# Substitutions in a nanobody designed against a redoxin family protein

The target was a redoxin family protein from Actinomycetes: MPIARLRATDGSVVDLSDLPMGRTVVFVYPRTARPGRPMPPGWDEVVGARGCTAELCGIRDFSTRLRDSGAAGIYGLSAQDAAYQSEAAARLDLDYPLLADPTRQVGRALGLPTLTVSGTTAYRRLTLVAQDGVIEYVFHPVPAPESHAEEVARWLTARRRGGRSGRGRSRPAPDGPTA

The starting nanobody, numbered sequentially along its chain, was: QVQLVESGGGLVQAGGSLRLSCAASGRDFILLLMGWYRQAPGKQRELVAAIRGFEGPEYGDFVKGRFTISRGNAKNTVYLQMNSLSVEDTAVYYCAAQPLRLRGNSGVDPRSYQYWGQGTQVTVSS

A model of the two together, with the target as the first chain:
């Protein structure tokens, strides 16, 4: 099932079938906390649900490094609606777009895992790396949201350098998803 | 670059069960949409079941809970458990795979699958 166009916090509409050539990183996250609004009851008790603000700020802090390491596109994605994500992007001063997927079109199309707390369904935290639209790597689980952007940057750097220069020979044997 | 090897087909009496296996190599299972298709003589190839690496199985309408697709922890292997078999299930069963794409994939369109196994015959006798 094809993914529809998604509203982005930078005012654009993003069509995941029509992204620019190159490597795209999509950081999928459950749900940001919003000042003055309680999280769904039981949210803090669900493994992996917390840490969205720390992750989004880490991506902002590492955004130059991510781009320099080969990310032609950087997006956050959640099932929160556009207004909720616009509030988070403004409050956190993000320099990359968040994509709103309130009907969970992306998750249905890709089979992304979810969590449900008190009737609220959100995506579990993971990161997709695609080269020219084909998913080449998945970070899941993401146990340390606060340092995850650096983890992704290191992965991107290793991919760019692994094809040209040797590194300590501790790399996994095949590069990328095909042996 | 993906190779698919099916096993588990054979002859079974109506009401019986079979378990088909498909081992994939050349790419991590999590990066693939994998499926089972079948083709009976004179009919078009039809979806039996598909599964993504994150799990999220999809079934053909005729399955009606009789078949279950699953993956094995032992790496890049998908299974098709077929229960309550009838003569109408007699067909060649094919394993298929396609790379996952950000834009999404069709699990039901066989033209979307780039990699196919050689097929395994399932024959249900009455």
């Amino acid at each position: 099932m094809p993914i529809a166009r998604l509203r982005a916090t930078d005012g654009s509409v993003v069509d995941l079938s029509d992204l620019p050539m190159g490597r795209t990183v999509v950081f999928v996250y459950p749900r940001t906390a919003r000042p003055g609004r309680p999280m769904p009851p039981g949210w803090d008790e669900v493994v992996g649900a917390r840490g969205c603000t720390a992750e989004l700020c880490g991506i902002r802090d590492f955004s130059t490094r991510l781009r320099d390491s080969g990310a032609a596109g950087i997006y956050g994605l959640s099932a929160q609606d556009a207004a909720y994500q616009s509030e988070a992007a403004a409050r956190l001063d993000l320099d990359y777009p968040l994509l709103a997927d309130p009907t969970r079109q992306v998750g249905r199309a890709l089979g992304l895992p979810t969590l449900t707390v008190s009737g609220t369904t959100a995506y579990r935290r993971l990161t997709l790396v695609a080269q020219d639209g084909v998913i080449e790597y998945v970070f899941h689980p993401v146990p340390a949201p606060e340092s995850h952007a650096e983890e992704v940057a290191r992965w991107l750097t290793a991919r760019r350098r692994g094809g040209r220069s040797g590194r300590g020979r501790s790399r996994p044997a095949p590069d990328g998803p095909t042996a | 670059q993906v190779q698919l090897v099916e096993s588990g087909g054979g002859l079974v009496q109506a009401g019986g069960s079979l378990r088909l296996s498909c081992a994939a190599s050349g790419r991590d299972f999590i990066l693939l949409l994998m499926g089972w298709y079948r083709q009976a003589p004179g009919k078009q190839r039809e979806l039996v079941a598909a599964i993504r690496g994150f799990e999220g199985p999809e079934y053909g309408d005729f399955v009606k809970g009789r078949f279950t697709i699953s993956r094995g922890n032992a790496k890049n292997t998908v299974y098709l458990q077929m229960n309550s078999l009838s003569v109408e299930d007699t067909a060649v069963y094919y394993c298929a795979a396609q790379p996952l794409r950000l834009r999404g994939n069709s699990g039901v369109d066989p033209r979307s699958y780039q990699y196919w196994g050689q097929g395994t015959q399932v024959t249900v006798s009455s």

All structures and binding effects here were model predictions, and experiments might show otherwise.

1. Glycine in place of Glu55 in CDR2, together with valine in place of Pro99 in CDR3, was favored by the calculation. Position 55 only grazed target Gly111 before and after, whereas Val99 packed against target Val134, which proline had scarcely reached. The pose shifted and binder Phe54 lost target Leu112. Neither substitution could be credited alone, and both entered the parent sequence.

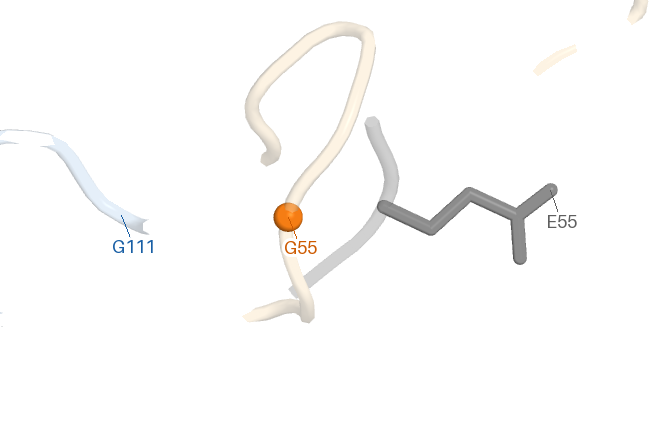
Glycine (orange) in place of Glu55 (gray) is shown with target Gly111 (blue), the old binder overlaid on the new pose. Dashes in these pictures mark polar contacts in a single prediction; only those that persist from model to model count as bonds in the text.

2. Arginine in place of Tyr115 in CDR3 left predicted binding about the same. Neither side chain made a steady contact with the target, which probably explained the indifference. The parent sequence was kept.

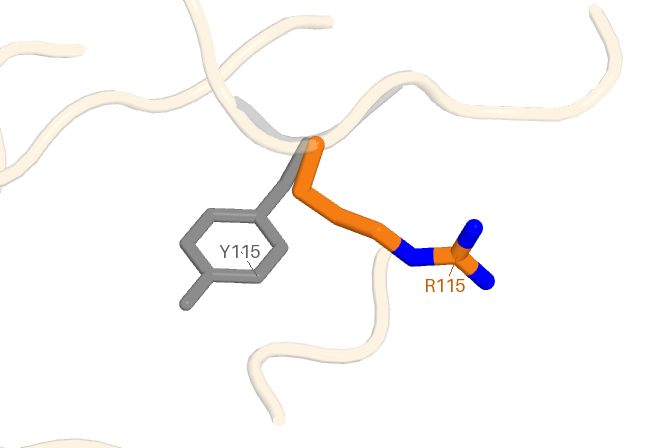
Arginine in place of Tyr115 is shown with the old binder overlaid on the new pose and no target residue near enough to draw.

3. Glutamate in place of Arg111 in CDR3 was neutral in the calculation and was not retained. The charge was reversed and the pose moved, but neither residue engaged the target consistently.

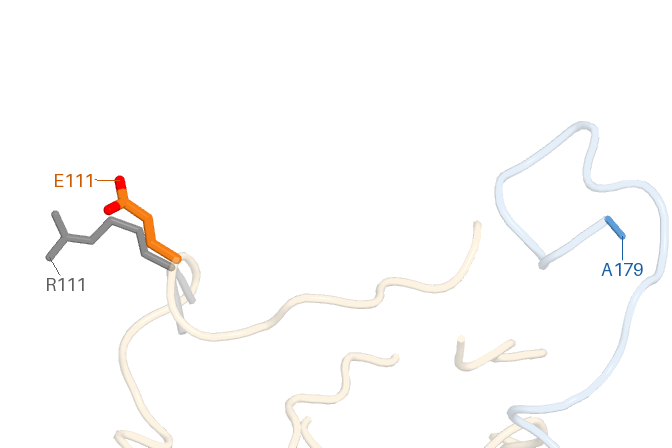
Glutamate in place of Arg111 is shown with target Ala179.

4. Valine in place of Leu31 in CDR1, with tyrosine in place of Asn105 in CDR3, made little predicted difference. In a shifted pose, Val31 kept target Glu136 and Tyr137 and added Ile135. Position 105 exchanged a backbone hydrogen bond with target Ala109 for packing on Leu110 and a bond to its backbone. Binder Val99 lost target Val134, and binder Leu102 lost target Val26 and Leu128, so gains and losses may have cancelled. Neither substitution was kept.

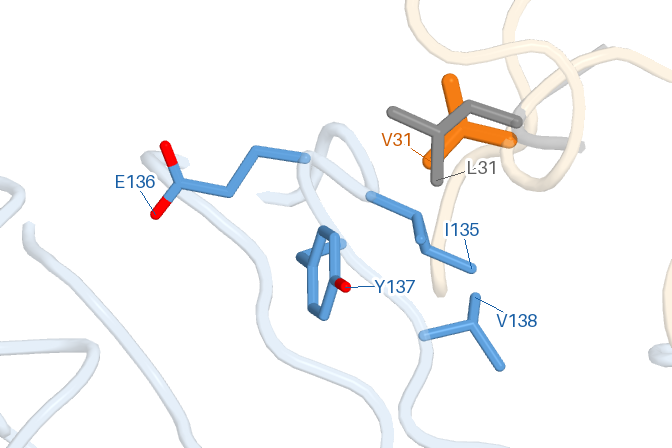
Valine in place of Leu31 is shown with target Ile135, Glu136, Tyr137 and Val138.

5. Arginine in place of Phe54 in CDR2, with serine in place of Asp109 in CDR3, was strongly disfavored by the calculation. Phe54 had rested on target Leu128 and Val138. In a different pose, Arg54 lay against target Met1 and Ile3 and hydrogen-bonded to the Met1 backbone. Binder position 109 had no steady contact in either form. A charge probably suited the hydrophobic patch poorly, although this discarded pair did not isolate that effect.

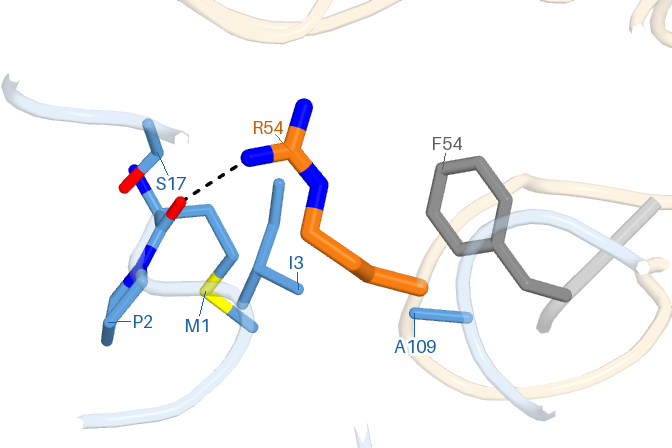
Arginine in place of Phe54 is shown with target Met1, Pro2 and Ile3, the old binder overlaid on the new pose.

6. Tryptophan in place of Phe54 was predicted to bind about as well as the parent sequence, which was retained. With a shift in pose, the larger ring kept target Leu128 and Val138, reached Leu126 and hydrogen-bonded to the backbone at Leu110 and Gly111. The patch apparently accepted extra bulk without rewarding it.

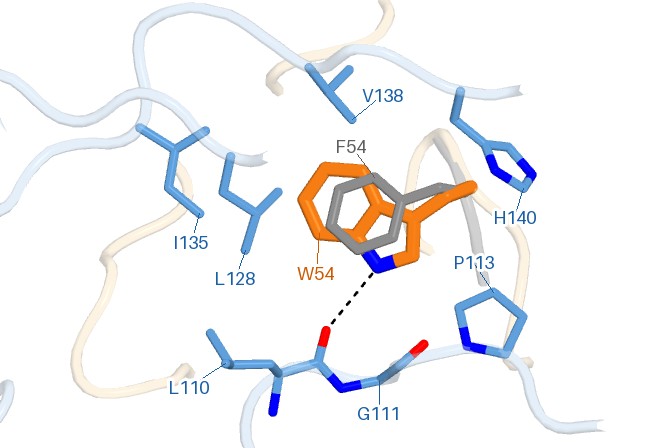
Tryptophan in place of Phe54 is shown with target Leu110, Gly111, Leu128 and Val138.

7. Methionine in place of Arg101 and valine in place of Gly104, both in CDR3, were together predicted to weaken binding greatly. Arg101 had only brushed target Leu110 and Gly133 through Ile135, and Gly104 had brushed target Ala109 and Leu110. The candidate could not be placed reliably on the target and was dropped. Those faint contacts did not explain so large a loss.

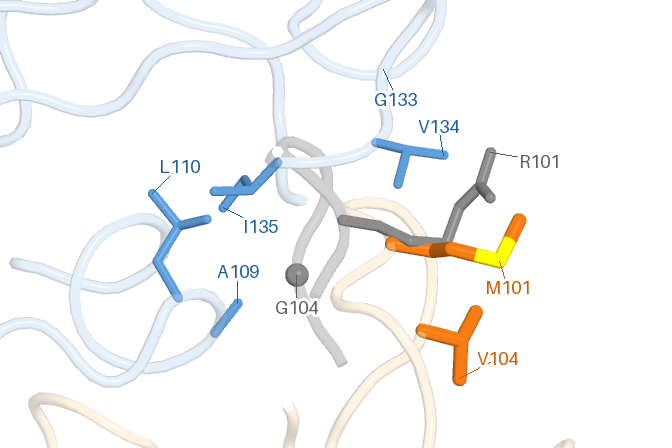
Methionine and valine in place of Arg101 and Gly104 are overlaid on the earlier pose, with target Ala109, Leu110 and Gly133 through Ile135.

8. Phenylalanine in place of Asn105 was disfavored by the calculation and set aside. The ring packed on target Leu110 and binder Phe54 regained target Leu112, but the backbone hydrogen bond with target Ala109 disappeared. Packing perhaps failed to repay that bond; tyrosine in candidate 4 had formed a replacement.

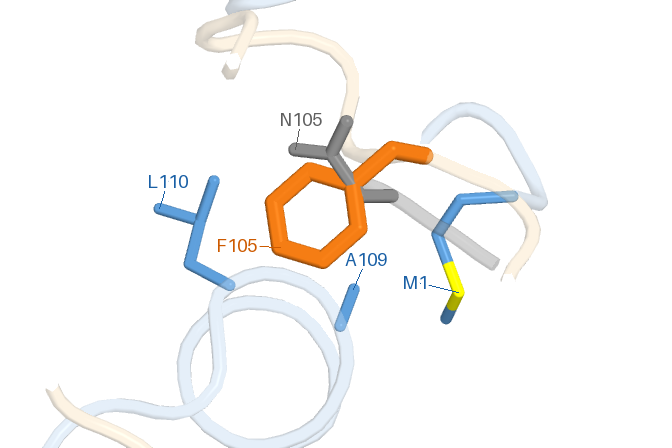
Phenylalanine in place of Asn105 is shown with target Met1, Ala109 and Leu110.

9. Glycine in place of Arg103 in CDR3 was predicted to strengthen binding and joined the parent sequence. Arginine had packed against target Ser17, whereas glycine only skimmed Ala4, Leu16 and Ser17 in a shifted pose. These contacts did not account for the gain, though a small, flexible residue may have let the loop settle better.

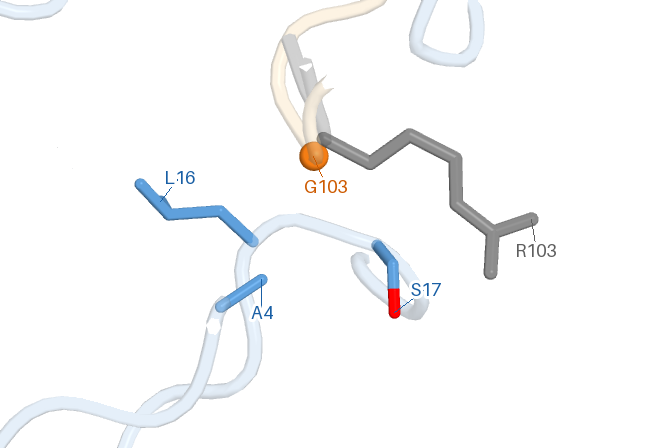
Glycine in place of Arg103 is shown with target Ala4, Leu16 and Ser17.

10. Valine in place of Leu102 in CDR3 was predicted to weaken binding. Leucine had reached target Leu16, Thr24, Val26, Leu128 and Ala130. Valine preserved the backbone hydrogen bond with target Gly133 but packed only on Ala130, Gly133 and Ile135, suggesting that it was too short for this largely hydrophobic pocket. Binder Arg101 gained target Val134, while binder Arg52 lost target Gly111. Leucine stayed.

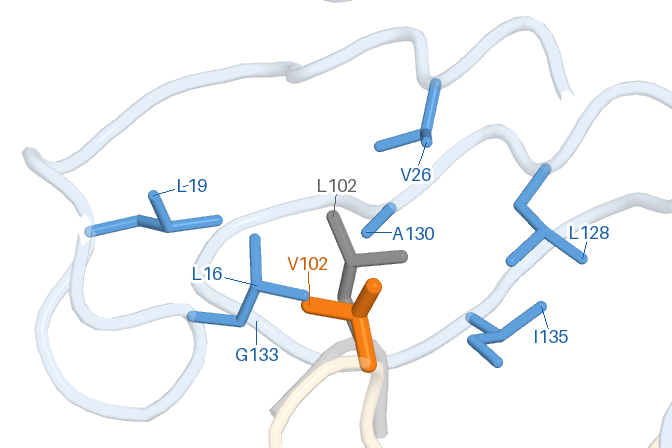
Valine in place of Leu102 is shown with target Leu16, Val26, Leu128, Ala130, Gly133 and Ile135, the old binder overlaid on the new pose.

11. Tryptophan in place of Arg101 was heavily disfavored by the calculation and was discarded. No dependable pose emerged, although arginine had made only glancing contact with target Leu110 and Asp132 through Ile135. Unlike candidate 7, this isolated position 101 as sensitive, but the contacts did not reveal why.

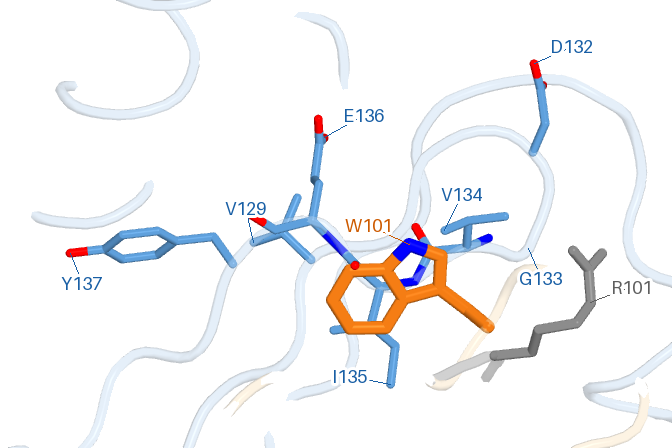
Tryptophan in place of Arg101 is overlaid on the earlier pose, with target Asp132 through Tyr137.

12. Tyrosine in place of Leu31 weakened predicted binding and was not kept. It retained target Glu136 and Tyr137 and added Val138, but binder Arg52 lost its packing on target Ala109. The larger ring may have disturbed the fit along this target strand.

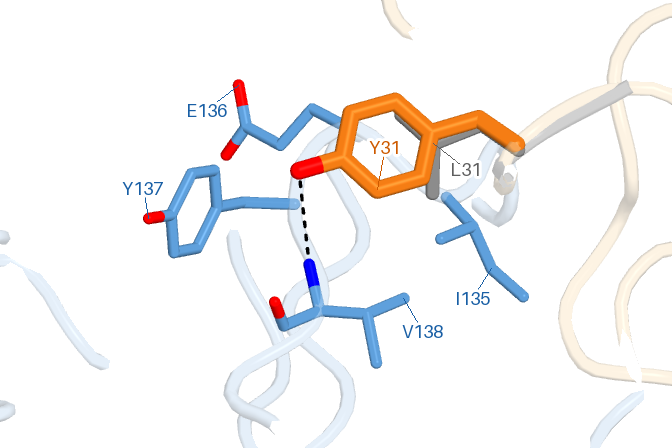
Tyrosine in place of Leu31 is shown with target Ile135 through Val138, the old binder overlaid on the new pose.

13. Isoleucine in place of Phe54 left predicted binding essentially unchanged. Phenylalanine had covered target Pro113, Leu126, Val138 and His140, of which isoleucine kept only Val138. As the pose shifted, binder Arg27 gained a hydrogen bond to the target Ile135 backbone, possibly compensating, while binder Arg52 lost packing on target Ala109. The parent sequence stood.

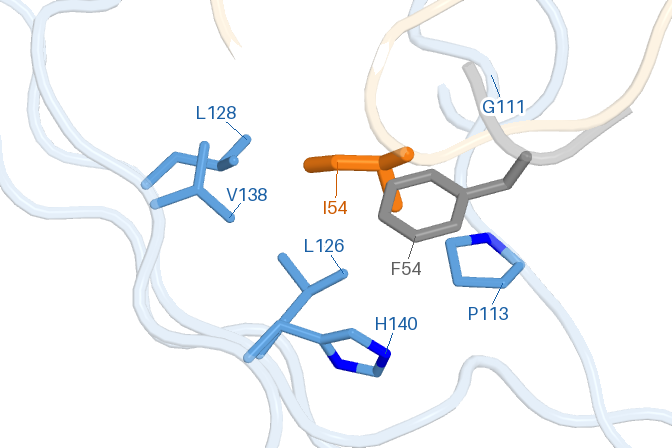
Isoleucine in place of Phe54 is shown with target Pro113, Leu126, Val138 and His140.

14. Methionine in place of Leu100 in CDR3 was favored by the calculation and carried forward. The backbone hydrogen bond with target Ile135 persisted, and the side chain now packed against target Leu110. The longer, more flexible methionine probably reached a hydrophobic surface that leucine had missed.

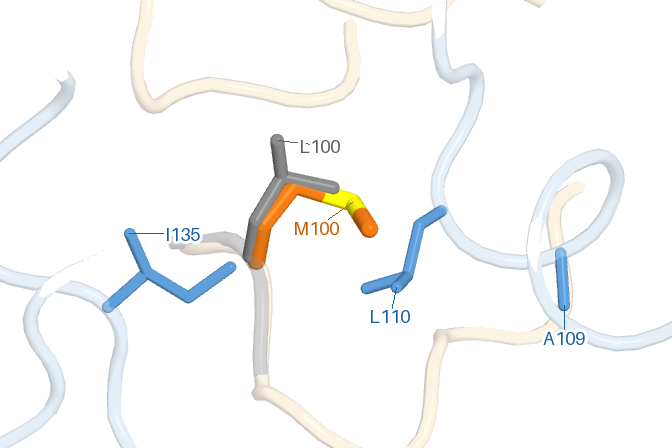
Methionine in place of Leu100 is shown with target Ala109, Leu110 and Ile135.

15. Methionine in place of Phe54, with alanine in place of Gly103, was predicted to weaken binding. Met54 held target Val138 and added Leu128 but gave up Pro113, Leu126 and His140. Ala103 packed on target Leu16 and Ser17, which glycine had merely grazed. Losing either the ring or the glycine's flexibility could have been responsible, and neither substitution was retained.

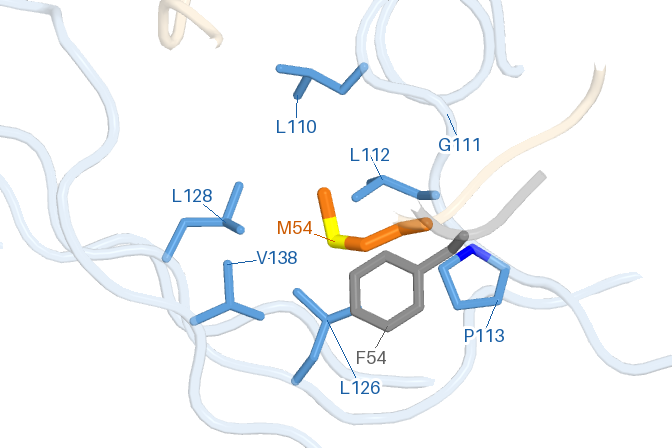
Methionine in place of Phe54 is shown with target Pro113, Leu126, Leu128 and Val138.

16. Asparagine in place of Phe54 was strongly disfavored by the calculation and was dropped. It packed only on target Gly111, leaving Pro113, Leu126, Val138 and His140. The pose shifted, and binder Leu102 lost target Leu16. A small polar amide was presumably a poor match for this mostly nonpolar patch.

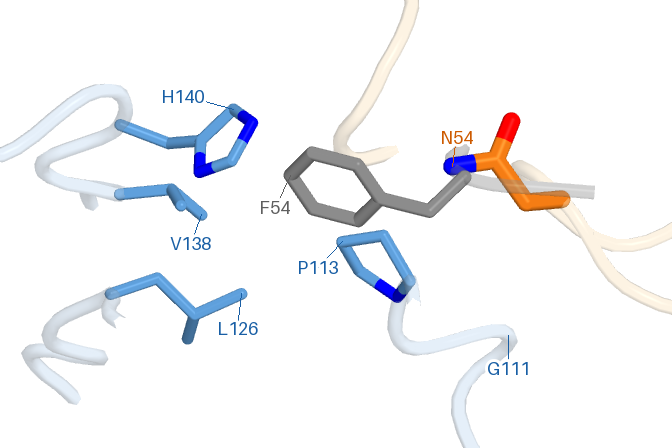
Asparagine in place of Phe54 is shown with target Gly111, Pro113, Leu126, Val138 and His140.

17. Phenylalanine in place of Leu31 was predicted to weaken binding, so leucine remained. The ring kept target Ile135, Glu136 and Tyr137 and added Val138, while binder Arg101 gained target Val134. The added contacts did not explain the loss but, as with tyrosine, an aromatic ring seemed to fit less well here.

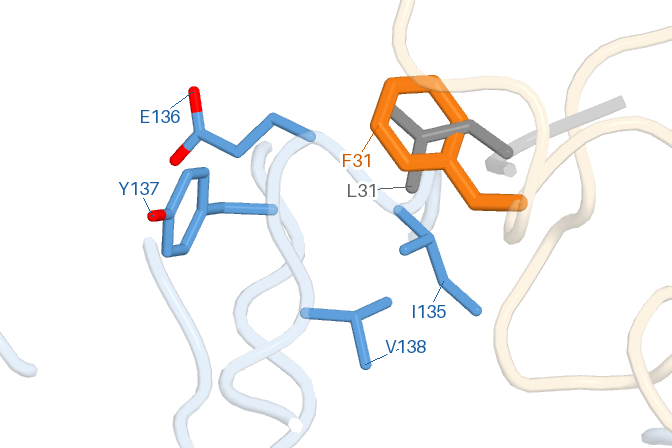
Phenylalanine in place of Leu31 is shown with target Ile135 through Val138.

The best design overall was candidate 14: QVQLVESGGGLVQAGGSLRLSCAASGRDFILLLMGWYRQAPGKQRELVAAIRGFGGPEYGDFVKGRFTISRGNAKNTVYLQMNSLSVEDTAVYYCAAQVMRLGGNSGVDPRSYQYWGQGTQVTVSS

It carried Gly55, Val99, Met100 and Gly103. The calculation favored it strongly over the starting nanobody, and its interface was modelled with confidence.

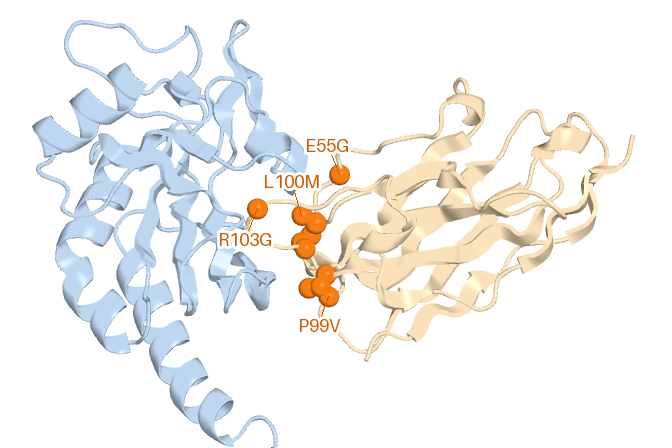
The final complex is shown with the target pale blue, the binder pale orange and side chains differing from the start as orange spheres.

The predictions favored a binder whose CDR3 backbone paired with the target, Met100 with target Ile135 and Leu102 with target Gly133. Both positions benefited from hydrophobic reach: methionine extended to target Leu110, and leucine entered the pocket around target Val26 and Leu128. Glycine was preferred to arginine at binder position 103, and Gly55 and Val99 were favored as a pair. Binder Arg101, which hydrogen-bonded to the target Asp132 backbone in the final model, was best preserved.

Outside CDR3, binder position 54 called for a substantial hydrophobic side chain against target Val138 and its neighbors, with phenylalanine, tryptophan and isoleucine faring similarly. Leucine suited binder position 31, along target Ile135 to Tyr137. Binder Arg52 bonded to the target Ala109 backbone but was never varied. The predictions argued against asparagine, and probably arginine, at binder position 54, aromatic rings at 31, tryptophan at 101, the shorter valine at 102 and phenylalanine at 105.